# Mutating a nanobody against a DUF4258 protein

The target is a bacterial DUF4258 domain-containing protein.

Target sequence: MRFVFARERDGRVHFRKRHPEVTVREVKEVFEFRMVIQPTYGGAWKGIGHSRARRFLVVIFKWGKTKDSVLILTAYPAKRSHVEVYLRSTGGIR

Starting nanobody, numbered sequentially rather than by an antibody scheme: DVQLVESGGGLVQPGGSLRLSCAASESISGINFMAWYRQGPGEQRELVAVITRVGDTGYADSVKGRFTISRDNAKNMVYLLMSNLRPEDTAVYYCNRPTGGPWGQGTQVTVSS

Predicted starting complex, target first:
């Protein structure tokens, strides 16, 4: 799986500006585990999942230009409401 | 390139059900995303459902709650179970990877009273 990250004009990964505590590695890890996938604004998709260390994240992405690739538009720590959706969808909290 | 062949389309009344099948020529077990698309008359092709390698799913709002995507990696199959069909679901349905191509011939679904 290939990842392309949206970048600032200075080359920094866009989500790192508002969310420097979230790493590129953690965002990639969300796609390795169970994930809730929902449509959102502008033809983008929202993924709710967690890092390998079980830090819950929201990842906003589009399908990339090549097969099996994604363009990461932004990512941020999940709120309680996102975690509740995730757990309900994956067999957690009922 | 993986060859994908769609089947299972047909003519159905509103409220009816159909199951579409997608046969892959090679193993799909390592493919992270498989999807169903549709293209209605005079419309652009749209993604309606996606499934990950581990079985997590996503749906377009227009079909959520009515359509179910599934995959059987052992049989190299992807399925779309369509329920409570509406005339606006009339389209040619295609199986592919997101941003994938080339497209197969698709399978026609016609919902008509």
């Amino acid at each position: 799986m290939r990842f392309v990250f949206a970048r600032e004009r200075d080359g920094r990964v866009h989500f790192r500006k508002r969310h420097p505590e979230v790493t590129v590695r953690e965002v990639k890890e969300v796609f390795e585990f169970r994930m809730v996938i929902q449509p959102t604004y502008g033809g983008a998709w929202k993924g709710i999942g967690h890092s390998r260390a079980r830090r819950f994240l929201v990842v906003i992405f589009k399908w990339g230009k090549t097969k099996d690739s994604v363009l990461i538009l932004t990512a941020y720590p999940a709120k309680r409401s996102h975690v509740e959706v995730y757990l309900r969808s994956t067999g957690g909290i009922r | 390139d993986v060859q994908l062949v769609e089947s299972g389309g047909g003519l159905v009344q509103p409220g009816g059900s159909l199951r579409l099948s997608c046969a892959a020529s090679e193993s799909i077990s390592g493919i992270n995303f498989m999807a169903w698309y549709r293209q209605g008359p005079g419309e652009q092709r749209e993604l309606v459902a996606v499934i990950t390698r581990v079985g997590d799913t996503g749906y377009a709002d227009s079909v959520k709650g009515r359509f179910t995507i599934s995959r059987d990696n052992a049989k190299n199959m992807v399925y779309l179970l369509m329920s409570n069909l509406r005339p606006e679901d009339t389209a040619v349905y295609y199986c592919n990877r997101p941003t994938g191509g080339p497209w197969g011939q698709g399978t026609q679904v016609t919902v008509s009273s």

All structures and outcomes here are computed predictions, plausible but untested by experiment.

## Trial 1: N32E and T99L

The binder's Asn32, in CDR1, touches target Met1 and hydrogen-bonds to Asp68. Its Thr99, in CDR3, rests against target Trp63, Gly64 and Thr66, hydrogen-bonding to the Thr66 backbone. Computationally, the binder carrying N32E and T99L binds less favorably than the starting design.

Glu32 keeps only a backbone hydrogen bond to Asp68, and Leu99 loses the bond to Thr66. Either loss of polar contact could be responsible.

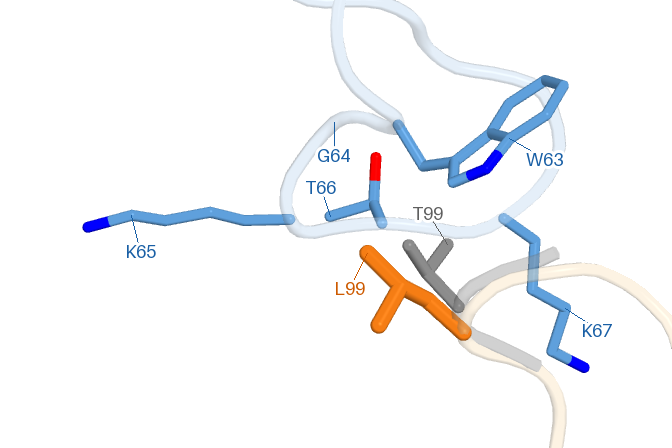
T99L beside target residues Trp63 to Lys67, with the old side chain gray, the new one orange and the target blue. In every panel, a dashed line is a polar contact in that particular model; some don't hold up in repeat predictions, and the text doesn't count them.

## Trial 2: D56F

Binder Asp56, in CDR2, forms a salt bridge with target Arg34 and a hydrogen bond to the Met35 backbone. With D56F, predicted association is strongly disfavored relative to the starting design.

The variant cannot be placed reliably on the target. A bulky ring with no hydrogen-bonding group probably fits poorly against this stretch of backbone.

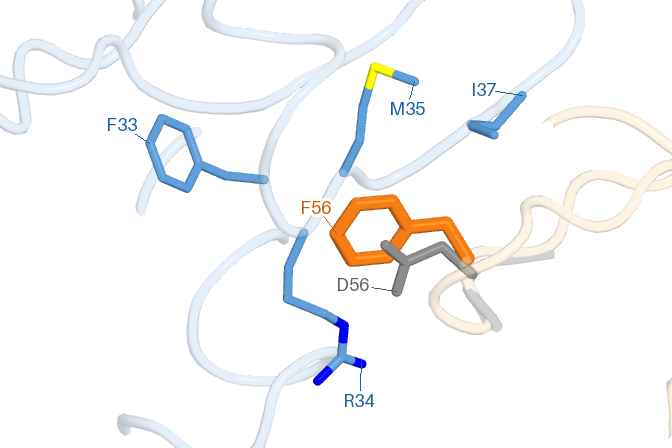
D56F laid onto the earlier design's pose, with target Phe33, Arg34, Met35 and Ile37.

## Trial 3: N32M and D56F

Methionine replaces binder Asn32, the partner of target Asp68, while phenylalanine replaces Asp56 beside target Arg34 and Met35. This sequence is predicted to bind far more loosely.

Again, no dependable binding geometry emerges. D56F does this alone, so the trial reveals little about Met32.

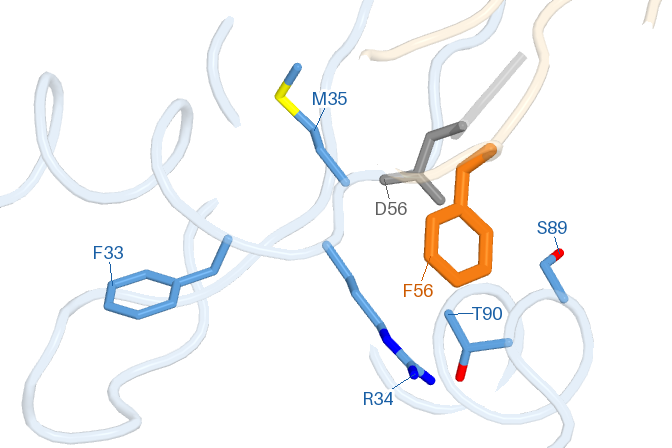
D56F with target Phe33, Arg34, Met35, Ser89 and Thr90.

## Trial 4: D56S and G101S

Serines replace binder Asp56, which pairs with target Arg34, and CDR3 Gly101, which grazes target Lys67. For this variant, predicted affinity improves, and it becomes the best design so far.

Ser56 gives up the salt bridge but still hydrogen-bonds to the target's Met35 backbone, and the backbone of binder Val54 gains a bond to Arg34. Ser101 remains marginal. A smaller residue at 56 may let CDR2 settle more closely, although neither mutation is tested alone.

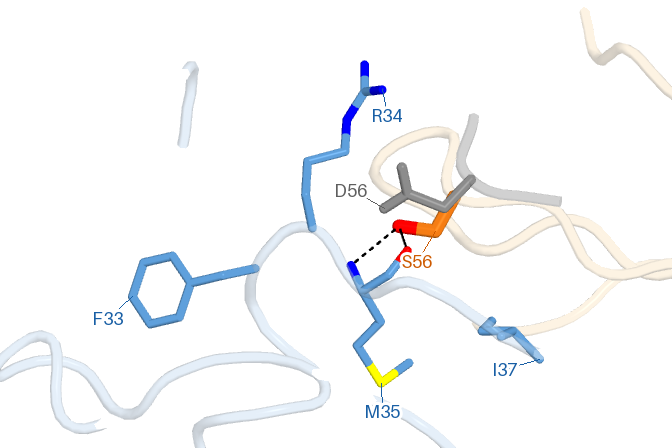
D56S with target Phe33, Arg34, Met35 and Ile37.

## Trial 5: V54S

Binder Val54, in CDR2, lies against target Arg34 and bonds to it through its own backbone. In the model, V54S renders the binder much less potent at binding the target.

Ser54 only brushes target Phe33 and Arg34, and the hydrogen bond is gone. Valine's nonpolar bulk probably holds its backbone in position to make that bond.

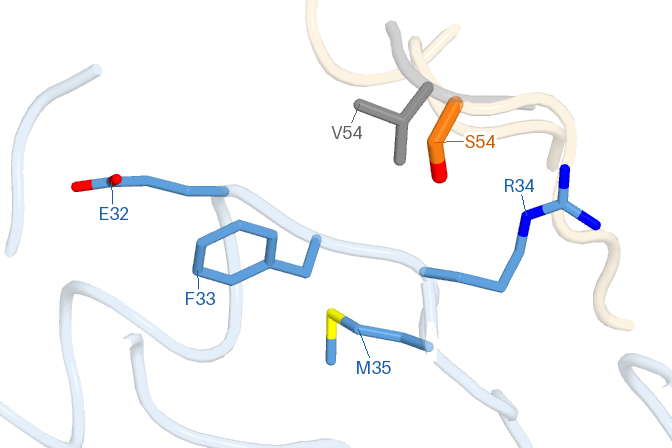
V54S with target Glu32, Phe33, Arg34 and Met35.

## Trial 6: T99I and G100P

In the best design so far, Thr99 contacts target Gly64 and Lys65, bonding to the Gly64 backbone, while binder Gly100 skims target Lys67. When T99I and G100P are applied, binding is expected to weaken.

Ile99 now meets target Thr66 and Lys67, Pro100 meets Lys65, and binder Asn32 loses a hydrogen bond to target Asp68. The missing hydroxyl, a stiffer loop or both may be to blame.

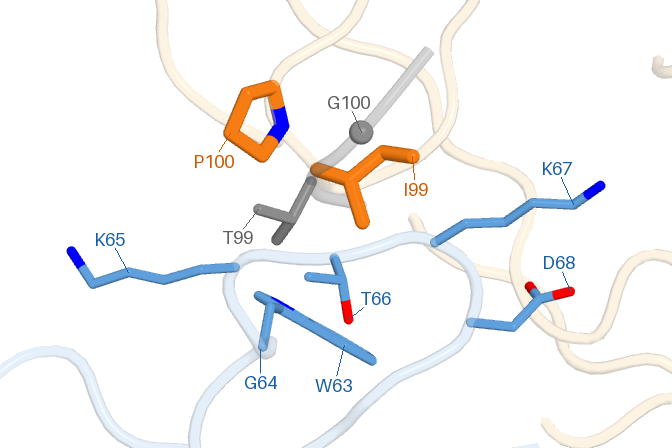
T99I and G100P with target residues Trp63 to Asp68.

## Trial 7: P98G and T99I

Binder Pro98, in CDR3, sits against target Trp63, and neighboring Thr99 bonds to the target's Gly64 backbone. Computationally, the double mutant binds unfavorably compared with the best design so far.

Gly98 makes no lasting contact, Ile99 scarcely reaches the target, and binder Val54 loses its bond to target Arg34. Removing both ring and hydroxyl plausibly loosens CDR3.

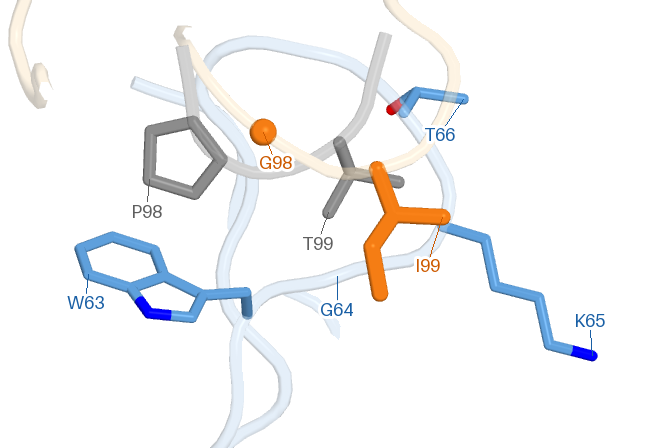
P98G and T99I with target Trp63, Gly64, Lys65 and Thr66.

## Trial 8: S56N

Binder Ser56 touches target Met35 and hydrogen-bonds to its backbone. With S56N, modelled association is disfavored relative to the best design so far.

Asn56 bonds to the backbones of target Phe33 and Met35, but binder Val54 loses its bond to Arg34. That bond is also absent with the similarly sized Asp56, suggesting that serine's smallness helps seat the loop.

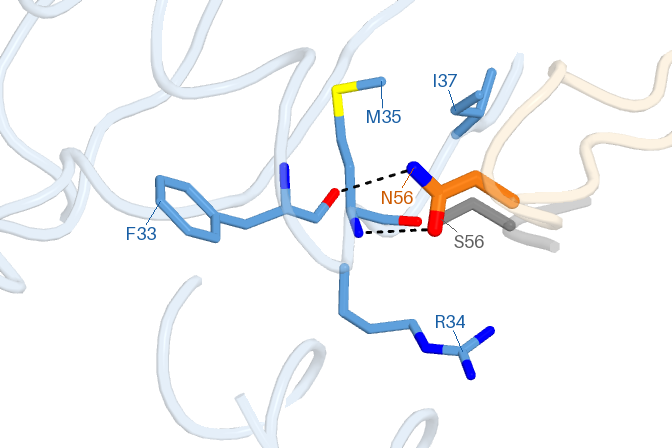
S56N with target Phe33, Arg34, Met35 and Ile37.

## Trial 9: G55R and P98Y

Binder Gly55, in CDR2, lightly touches target Arg34, and Pro98 leans on target Trp63. The sequence containing G55R and P98Y is predicted to bind much more loosely.

Arg55 gains no real contact, and Tyr98 leaves Trp63 for target Lys65, Thr66 and Lys67. Binder Asn32 and Thr99 lose contacts with target Asp68 and Gly64, respectively. The larger ring may displace CDR3, and Arg34 may repel the new arginine.

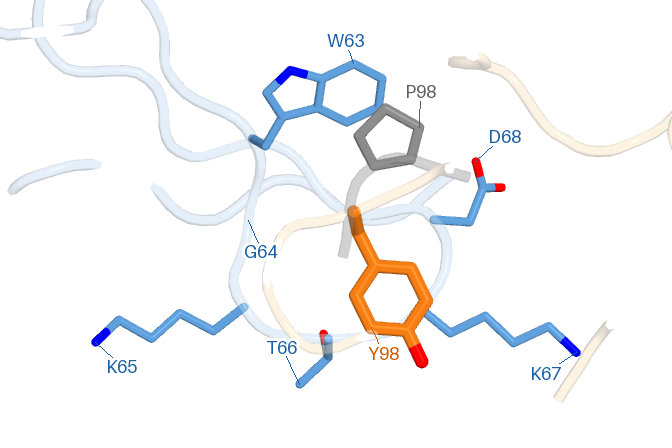
P98Y with target residues Trp63 to Asp68.

## Trial 10: P98G

Here only binder Pro98, which rests on target Trp63, changes. For the P98G variant, computed affinity declines sharply.

Gly98 hardly reaches Trp63. Binder Asp1 loses its salt bridge to target Lys67, and Thr99 its contact with target Gly64. Proline likely supplies both a compact nonpolar surface and a defined loop shape. The contacts do not explain why the decline is milder with T99I present in trial 7.

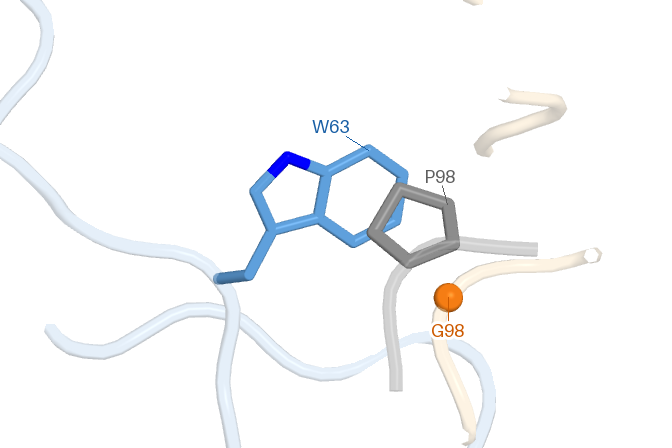
P98G with target Trp63.

## Trial 11: T52S

Binder Thr52, in CDR2, makes only glancing contact with target Met35 and Ile37. T52S is predicted to make the nanobody a more potent binder, and it joins D56S and G101S in the best design so far.

Ser52 has no persistent contact of its own. However, binder Phe33 now reaches target Ile37, and binder Thr57 forms a backbone-to-backbone hydrogen bond with that residue. In exchange, Asn32 loses contacts with target Asp68, and Phe33 with target Val70. Removing a methyl group seems to let CDR2 approach the target strand.

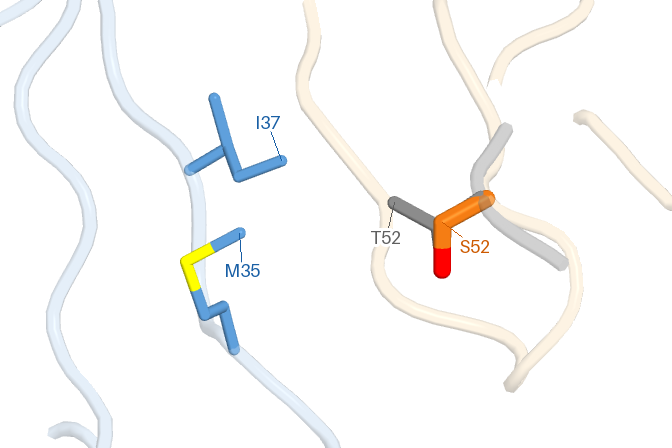
T52S with target Met35 and Ile37.

## Trial 12: G55S

Binder Gly55 lies just within reach of target Arg34. When G55S is applied, the modelled hold on the target weakens.

Ser55 is equally peripheral. Binder Thr99 gains a bond to the target's Gly64 backbone, but Val54 loses its bond to Arg34. Glycine may permit a turn that a side chain strains.

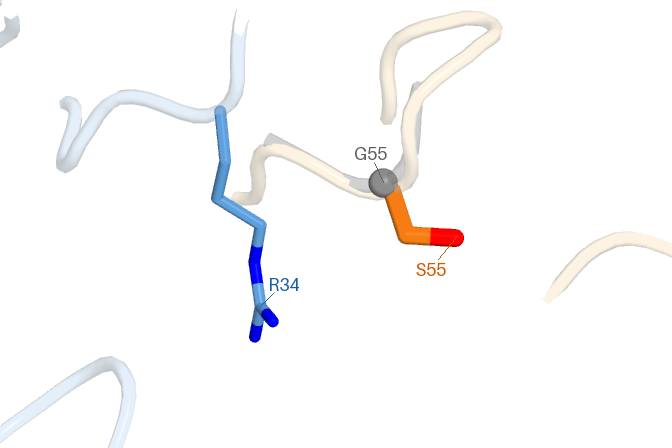
G55S with target Arg34.

## Trial 13: F33Y and Y59N

Binder Phe33, in CDR1, nestles among target Met1, Phe31, Ile37 and Trp63. Binder Tyr59, in CDR2, brushes target Ile37, Pro39 and Trp45. Computationally, the double mutant binds far less favorably than the best design so far.

Tyr33 loses contact with Ile37, while Asn59 keeps the same faint contacts. A hydroxyl may be unwelcome in this hydrophobic patch, though Y59N could also contribute.

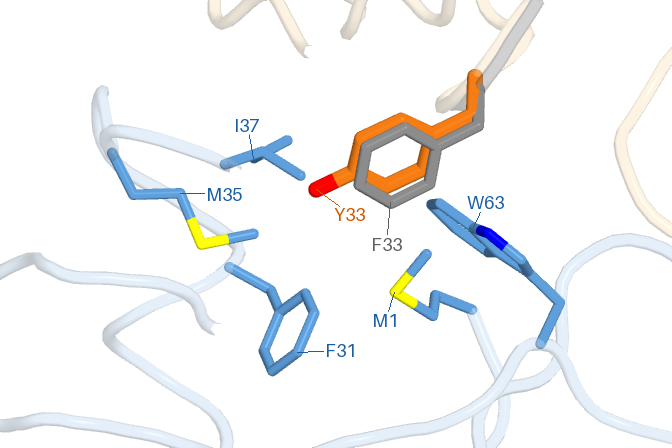
F33Y with target Met1, Phe31, Met35, Ile37 and Trp63.

## Trial 14: I31R and S56V

Binder Ile31, in CDR1, grazes target Asp68, and Ser56 bonds to the target's Met35 backbone. With I31R and S56V, predicted association is heavily disfavored.

The model finds no trustworthy arrangement for the complex. Valine, like phenylalanine, cannot supply a side-chain hydrogen bond at position 56, which is a plausible cause, but an effect of Arg31 cannot be excluded.

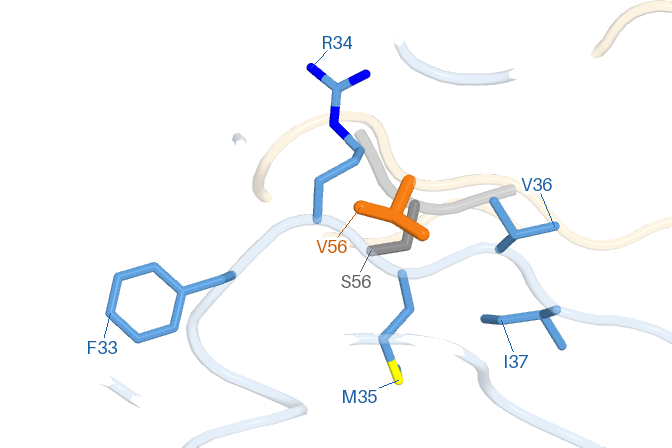
S56V laid onto the earlier design's pose, with target residues Phe33 to Ile37.

## Trial 15: F33W and G55E

Binder Phe33 occupies the hydrophobic patch around target Phe31, and Gly55 skirts target Arg34. The sequence containing F33W and G55E is computed to bind far more loosely.

Trp33 loses contact with Phe31, although Glu55 forms a salt bridge with Arg34 and binder Val50 reaches target Ile37. An oversized ring or the loss of glycine's flexibility may outweigh these gains.

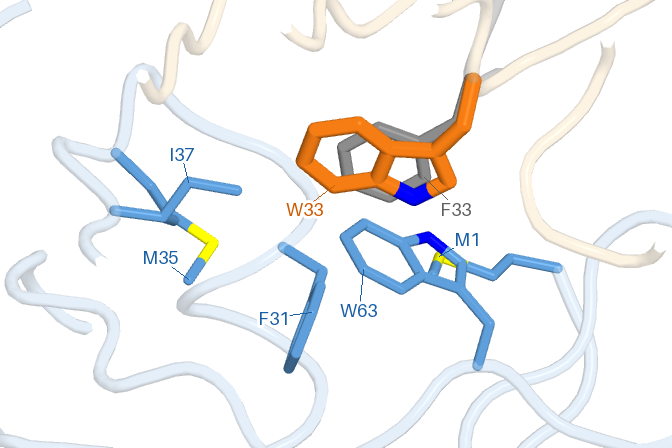
F33W with target Met1, Phe31, Met35, Ile37 and Trp63.

## Trial 16: G58A and T99E

Binder Gly58, in CDR2, lightly touches target Ile37 and Trp45. Binder Thr99 lies along target Trp63, Gly64 and Lys65 and bonds to the Thr66 backbone. For this variant, predicted affinity falls steeply.

Ala58 presses against Ile37 and Trp45, but binder Thr57 loses its backbone bond to Ile37. Glu99 loses both Lys65 and Thr66. The added methyl may wedge the backbones apart, and glutamate may be too long to replace threonine.

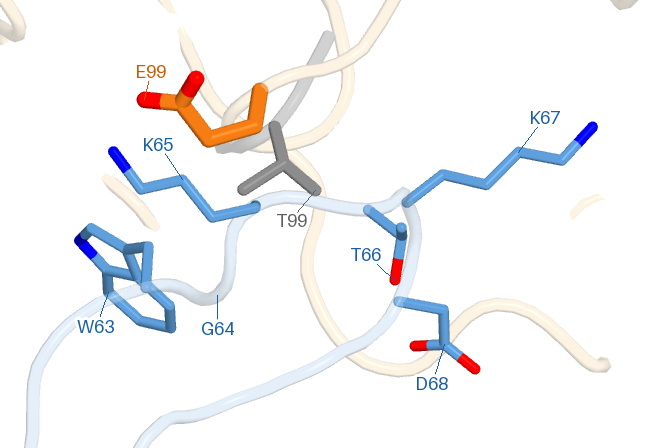
T99E with target residues Trp63 to Asp68.

## Trial 17: R97W and S101W

In CDR3, binder Arg97 lies against the like-charged target Lys67, while Ser101 has no regular partner. R97W and S101W leave predicted binding potency about the same, and they are not carried forward.

Trp97 still touches Lys67, Trp101 stays clear of the target, and binder Ile31 gains contact with target Asp68. The binder loses its Asp1 salt bridge and the hydrogen bonds from Thr57 and Thr99. Relief of charge repulsion may roughly offset these losses.

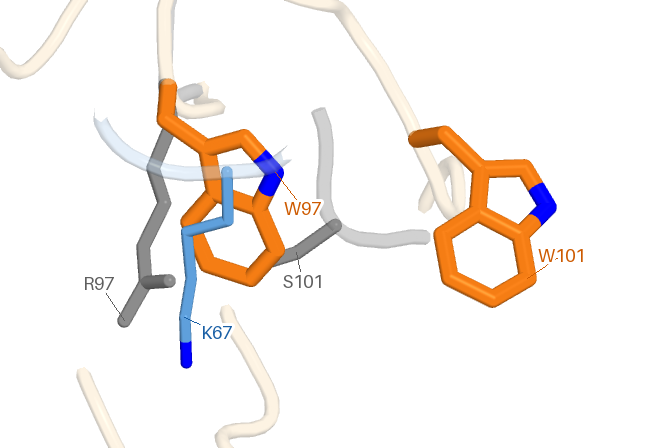
R97W and S101W with target Lys67.

## The design carrying T52S, D56S and G101S

The best design overall comes from trial 11. It is predicted to bind far better than the starting nanobody, and its interface is modelled with confidence.

Final sequence: DVQLVESGGGLVQPGGSLRLSCAASESISGINFMAWYRQGPGEQRELVAVISRVGSTGYADSVKGRFTISRDNAKNMVYLLMSNLRPEDTAVYYCNRPTGSPWGQGTQVTVSS

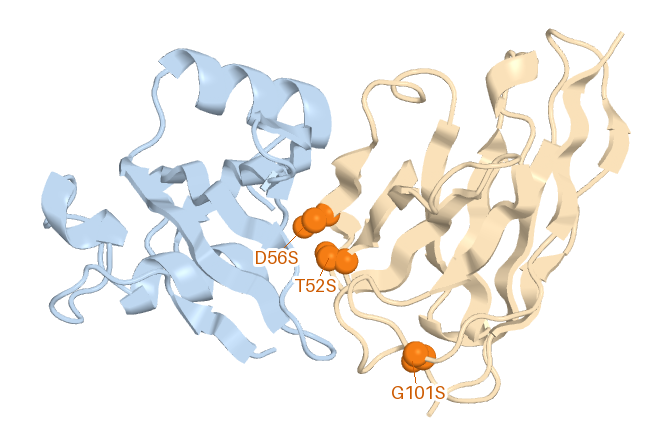
The final complex, with the target pale blue, the binder pale orange and the side chains that differ from the start as orange spheres.

## What this target wants from a binder

The predictions favor a closely fitted hydrophobic center, with binder Phe33, Leu47, Val50 and Pro98 gathered around target Trp63. Proline is preferred at 98, and larger or more polar rings at 33 fare poorly, though only in double mutants.

Along target Arg34 to Ile37, they favor a compact CDR2 that makes hydrogen bonds involving the backbone. This means serine at 52 and 56, nonpolar valine at 54, and glycine at 55 and probably 58, leaving the Thr57 backbone free to pair with Ile37. At the target's Gly64 to Lys67 loop, binder Asp1 supplies a salt bridge, and a small hydrogen-bond donor such as Thr99 appears suitable, although it is never mutated alone.

The predictions argue against adding bulk at 55 or 56 and against trimming Val54 or Pro98. A salt bridge to target Arg34 is no guarantee of better predicted binding, which seems to depend more on how closely the loops fit.